A binder for this site on phosphopantetheine adenylyltransferase from Mollicutes must cover a patch of nonpolar side chains while accommodating the charges and backbone polar groups around it. All structures and binding changes described here are computed predictions, and none has been checked by experiment.

Target sequence: MKIAIYPGSFDPFHQGHLNVVRKASLLFDRLYIVVSRNINKTTSFKLDSRVRLITEVTKDIKNVEVIRNDDKLTTDIAKLVDAKYIIRGLRNKNDFDYELAYYDGFKSLDPNIEVIYFISSSQTRALSSSTIKEIEFFKKD

Starting 65-residue minibinder: SILDRMADVFEKYKNSSKELIRLKFFDFVVENEDEFKEYMTEDEIIEFLKEILEDVLKKYDEEQQ

In silico complex, binder last:
Amino acid sequence: MKIAIYPGSFDPFHQGHLNVVRKASLLFDRLYIVVSRNINKTTSFKLDSRVRLITEVTKDIKNVEVIRNDDKLTTDIAKLVDAKYIIRGLRNKNDFDYELAYYDGFKSLDPNIEVIYFISSSQTRALSSSTIKEIEFFKKD
Amino acid sequence: SILDRMADVFEKYKNSSKELIRLKFFDFVVENEDEFKEYMTEDEIIEFLKEILEDVLKKYDEEQQ
């Protein structure tokens, strides 16, 4: 049985997160969305509310479950649900260095865990001139 | 009204998937959090969202299948 977790604060959960959930749900027998505490105290929904709202958003995806994480390490949550895979998203270059350190941390705590990255679309990521020219070349008009 | 604006969300996405419709209603609540919180607790907002999604997705099922 292939079990994965998708950890994050999800404050708020958005279409990029849902796209990752959809992709991961096709690859694994079970996917747990692990919702962690966030320090944004003035404008964000509380942790319990975020869990309930994300549960509503993902309600029709049969192999997805949302769980709350108050204070545990991500690798401890993975052990609790018998997950061998951690799902992460990469939005832009600024994330990459942090994700490398995060990956090294996971492997040092559990060398048998695998981390799978999905590159997400981001409006903040700049397109190069050569990429734009290539796209324009393949479009009609 | 809020309900009119949420009906506009449904009309915009009604030919998409249930998951995207759920997300776009969730997005509407988050984007208008302060407006909802003028009148409703977080619990009430979540129950309102659940109820309106049940109604909207029943309509979706009737129109698509």

The binder meets the target with its second and third helices. Each mutant is made from the running best, initially this starting design, and compared with it.

The first mutant combines S17D, E33Y and E42N. Binder Ser17, in a loop, grazes target Arg22. Binder Glu33 and Glu42 rest against target Phe45, and Glu42 hydrogen-bonds to target Ser49 and the Lys46 backbone. The predicted effect is strongly negative, with no reliable bound arrangement. The shorter asparagine may miss those hydrogen bonds, though its role is not isolated.

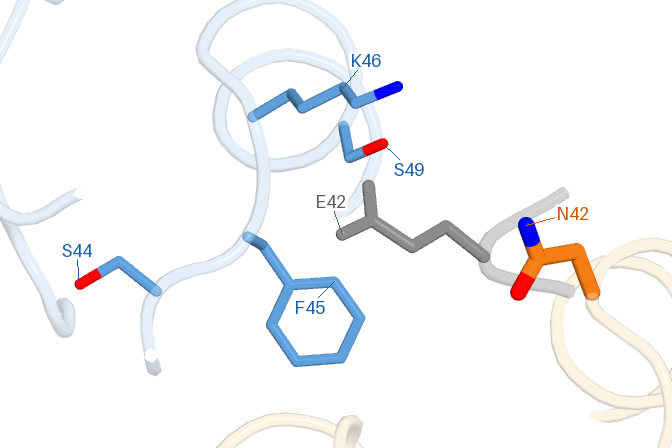
E42N on the earlier pose near target Phe45, Lys46 and Ser49, with the old side chain gray, the new orange and target residues blue. Here and below, any dashes link polar atoms that lie close in one sampled model; the discussion ignores those that don't recur across predictions.

L23A and E33D both shorten side chains in helix 2, where Leu23 lies against target His14, Gln15, Leu18 and Val57, and Glu33 against target Phe45. The pair is predicted to weaken binding greatly. No dependable complex emerges, plausibly because alanine leaves leucine's nonpolar niche unfilled.

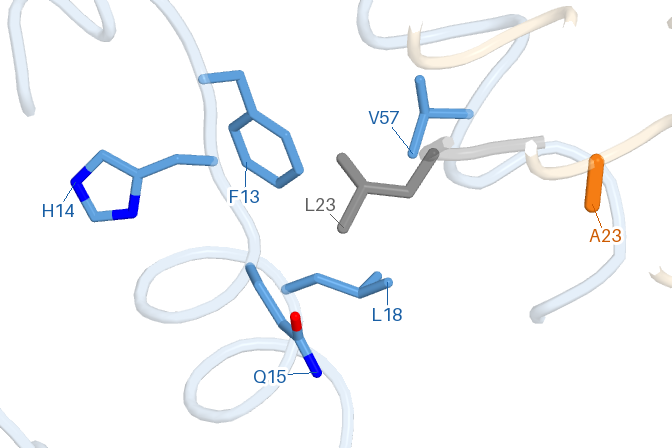
L23A on the earlier pose, near target His14, Gln15, Leu18 and Val57.

I46R replaces a helix 3 isoleucine nestled among target Ser49, Arg52 and Leu53. This mutant is predicted to bind far worse and cannot be placed reliably. A long, positive side chain probably crowds the space and repels target Arg52.

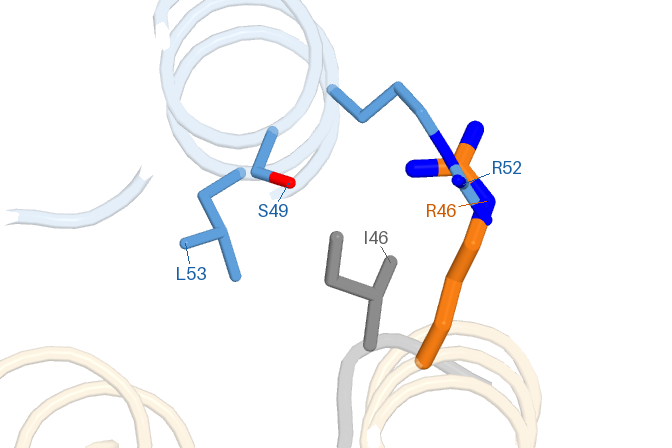
I46R on the earlier pose, near target Ser49, Arg52 and Leu53.

E19R, D27H and E33D alter three acids in helix 2. Glu19 lightly contacts target Leu18, Arg22, Asp60 and Ile61, Asp27 brushes target Phe13, and Glu33 meets target Phe45. The predicted effect is sharply negative, leaving the new contacts uncertain. Repulsion between the new arginine and target Arg22 may contribute.

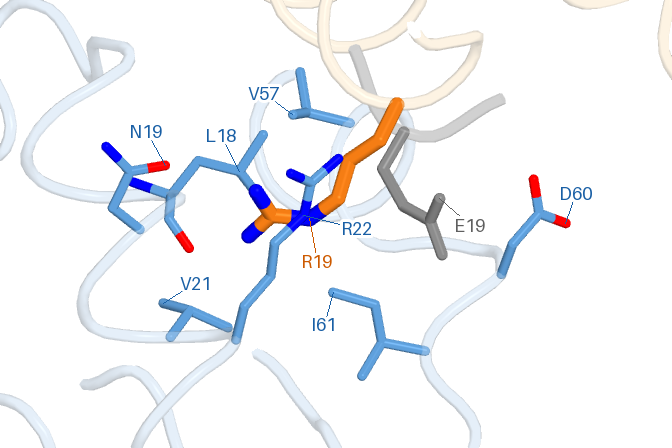
E19R on the earlier pose, near target Leu18, Arg22, Asp60 and Ile61.

I46V trims one carbon from the binder side chain touching target Ser49, Arg52 and Leu53. It is predicted to strengthen binding and joins the running best. Valine keeps the same partners, suggesting an easier fit, even though binder Asp43 now approaches the like charge of target Asp48.

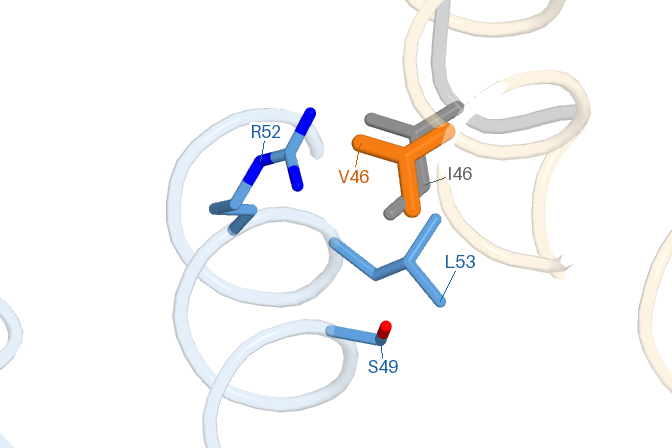
I46V beside target Ser49, Arg52 and Leu53.

The next mutant pairs F26Y with Y60K. Binder Phe26, in helix 2, sits against target Phe13, Leu53 and Val57, while binder Tyr60 has no steady target contact. It is predicted to bind much worse, without a credible pose. Either the added hydroxyl or a disturbance of helix 3 by lysine could be responsible.

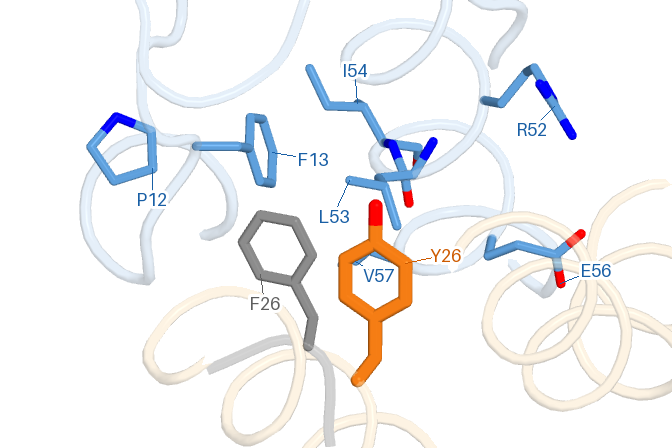
F26Y on the earlier pose, near target Phe13, Leu53 and Val57.

K24Q and E47D change binder Lys24, which skims target Gln15, and binder Glu47, which forms a salt bridge with target Arg52. Together they are predicted to weaken binding severely, and placement becomes uncertain. Aspartate keeps the charge but may be too short for the bridge.

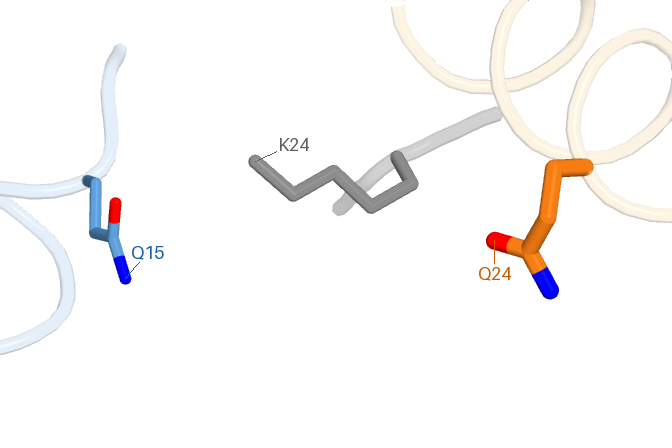
K24Q on the earlier pose, near target Gln15.

E19M, L23Y and E47Q come next. In the running best, Glu19 and Glu47 form salt bridges with target Arg22 and Arg52 respectively, and Leu23 fills its niche by target Leu18 and Val57. The predicted effect is strongly negative, with no trustworthy pose. Neutral replacements cannot retain either bridge, and tyrosine may overfill the niche.

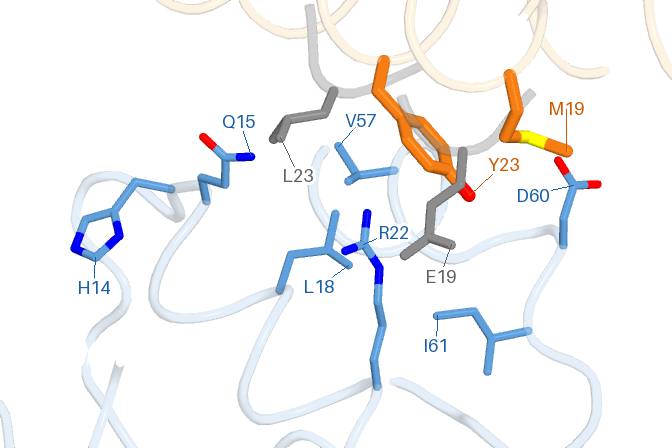
L23Y and E19M on the earlier pose, near target Leu18, Arg22 and Val57.

V46K and L57M both lie in helix 3, where Val46 contacts target Ser49, Arg52 and Leu53, and Leu57 has no lasting target partner. The mutant is predicted to bind far worse. Its contacts are unresolved, but as with I46R, a long cation beside target Arg52 is the likely liability.

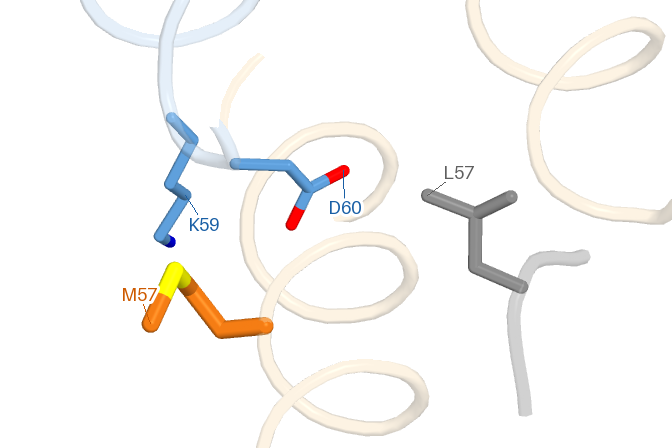
L57M on the earlier pose, near target Lys59 and Asp60.

D27L alone replaces a helix 2 aspartate that now makes no steady target contact. It is predicted to weaken binding greatly, leaving no reliable complex. The contacts do not explain this result.

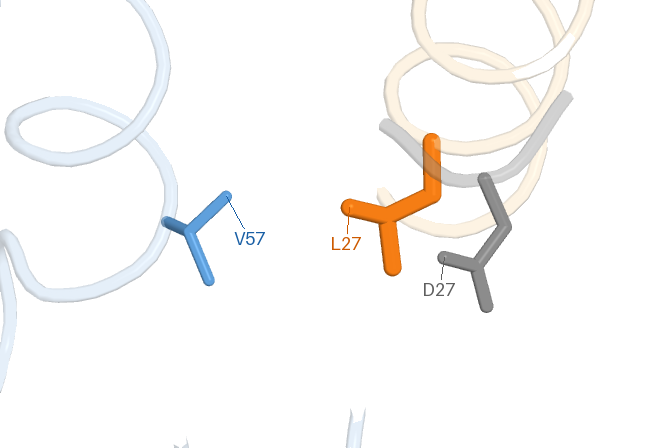
D27L on the earlier pose, near target Val57.

F26Y returns, this time with E51S. Binder Phe26 touches target Phe13, Leu53 and Val57, whereas binder Glu51 has no stable contact. The predicted effect is strongly positive, and both substitutions are carried forward. Tyr26 keeps the ring's partners, adds target Pro12 and hydrogen-bonds to the target Phe13 backbone. Binder Glu42 and Leu49 gain packing against target Ser49 and Leu53 respectively, although binder Lys50 nears the like charge of target Lys59.

Since Ser51 stays off the interface, the hydrogen bond is an attractive explanation. Yet the same tyrosine fares badly alongside Y60K, so the accompanying substitution matters and tyrosine cannot take sole credit.

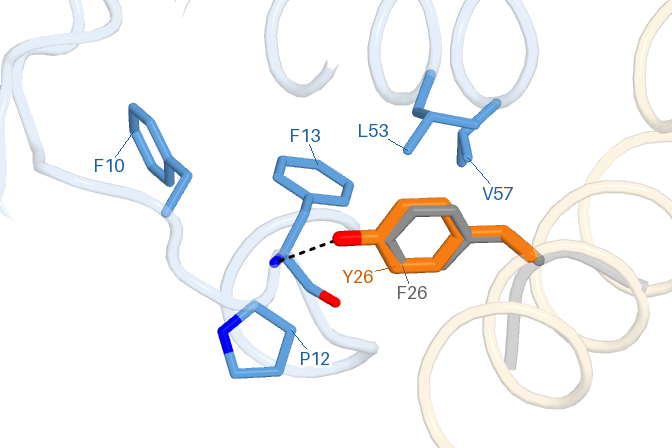
F26Y beside target Pro12, Phe13, Leu53 and Val57.

F10Y, L20I and D27L are then combined. Binder Phe10, in helix 1, lacks steady target contact, while binder Leu20 and Asp27 graze target Gln15 and Phe13 respectively. This mutant is predicted to bind better and becomes the running best. Leu27 settles against target Pro12, Ile20 brushes target Gln15 and Leu18, and Tyr10 remains uninvolved. Binder Tyr26 also reaches target Ile54, and binder Leu49 reaches target Glu56. Leu27 may extend the nonpolar patch, but given its earlier result alone, any benefit appears to depend on the other substitutions now present.

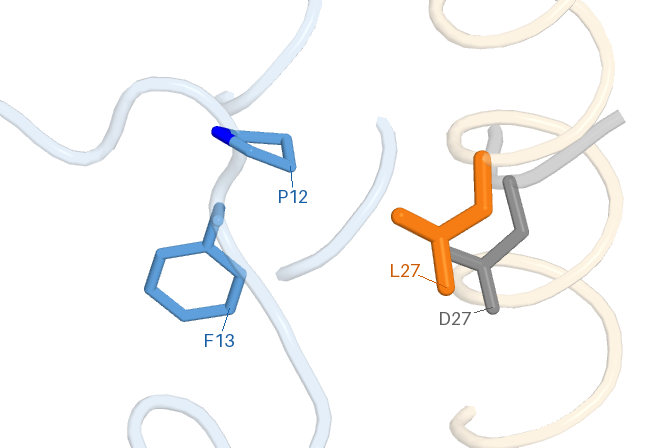
D27L beside target Pro12 and Phe13.

E19I, R22N and V29M all fall in helix 2. Binder Glu19 pairs with target Arg22, and binder Val29 skims target Phe45. The binder's own Arg22 forms salt bridges with target Glu56 and Asp60, hydrogen-bonds to the Glu56 backbone and lies along target Val57 and Lys59. The predicted effect is heavily negative, with no dependable pose, probably because these charge pairs are lost.

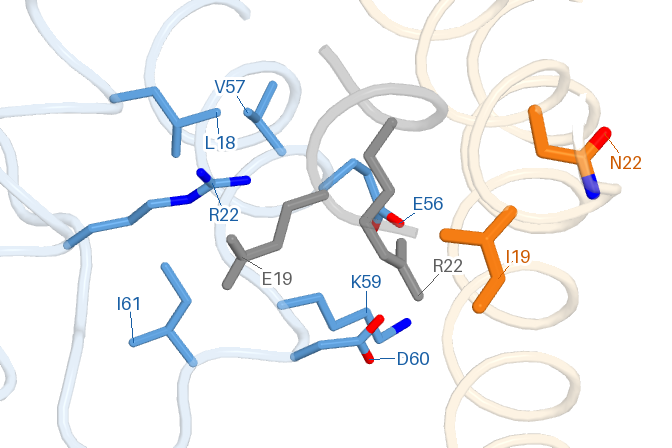
R22N and E19I on the earlier pose, near target Arg22, Glu56 and Asp60.

E38K, D55E and V56A change binder residues without steady target contacts. Predicted binding is essentially unchanged, and the running best stands. Binder Glu19 gains contact with target Leu18, but the new side chains remain off the interface, which may explain the tolerance.

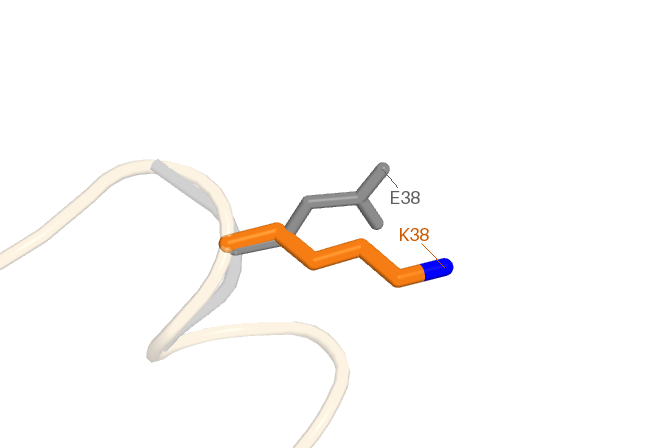
E38K, with no target residue near enough to draw.

K18H and I20R affect the edge of the interface, where binder Lys18 grazes target Asp60 and binder Ile20 brushes target Gln15 and Leu18. The mutant is predicted to bind much worse and has no convincing placement. Less favorable electrostatics are possible, but such light contacts give no firm explanation.

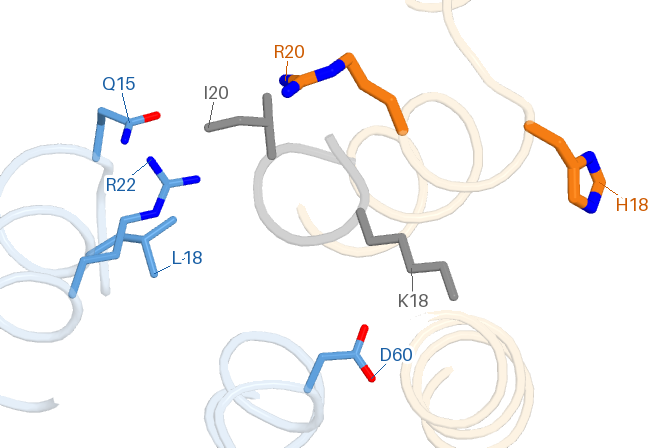
I20R and K18H on the earlier pose, near target Gln15, Leu18, Arg22 and Asp60.

Y26F, K37F and V46F introduce three phenylalanines. Binder Tyr26 hydrogen-bonds to the target Phe13 backbone, binder Lys37 bonds to the target Ser44 backbone and touches Phe45, and binder Val46 sits among target Ser49, Arg52 and Leu53. The combination is predicted to weaken binding greatly, and no reliable pose results. Phenylalanine side chains can make neither hydrogen bond, and a ring probably crowds position 46.

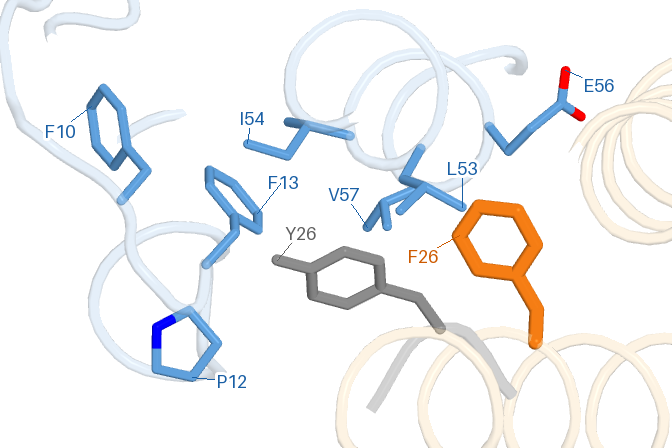
Y26F on the earlier pose, near target Pro12, Phe13, Leu53 and Val57.

The best design overall carries F10Y, L20I, F26Y, D27L, I46V and E51S. It has a confidently modelled interface and is predicted to bind far better than the start.

Its sequence is: SILDRMADVYEKYKNSSKEIIRLKFYLFVVENEDEFKEYMTEDEIVEFLKSILEDVLKKYDEEQQ

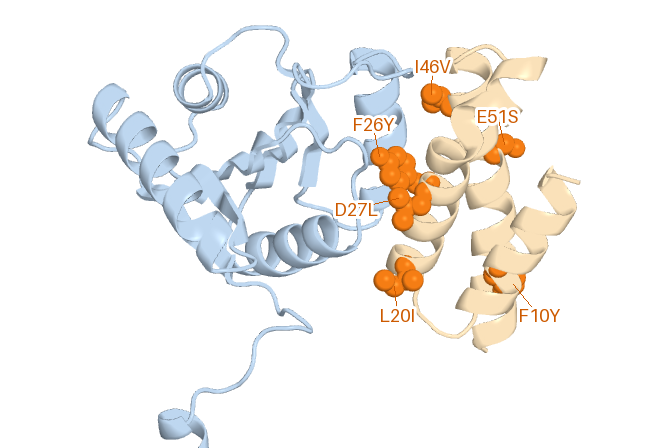
The whole final complex, with the target pale blue, the binder pale orange and side chains that differ from the start as orange spheres.

For this target, the predictions favor a closely fitted nonpolar center. On the binder, that means leucine at 23 against target Leu18 and Val57, tyrosine at 26 to combine ring packing with a bond to the target Phe13 backbone, and a compact valine at 46, the only gain traced to a single substitution. Leucine at 27 can cover target Pro12, though it and Tyr26 are favored only in some sequence backgrounds.

Around that center, the predictions favor long, complementary polar side chains: binder Arg22 for target Glu56 and Asp60, binder Glu19 for target Arg22, and binder Glu47, supported by Asp43, for target Arg52. Binder Glu33, Lys37 and Glu42 supply hydrogen bonds around target Phe45. The changes to avoid are bulk or positive charge at 46, a much smaller or larger residue at 23, and shortening or neutralizing the salt-bridge partners, although most of these cautions are inferred from mutants with several substitutions.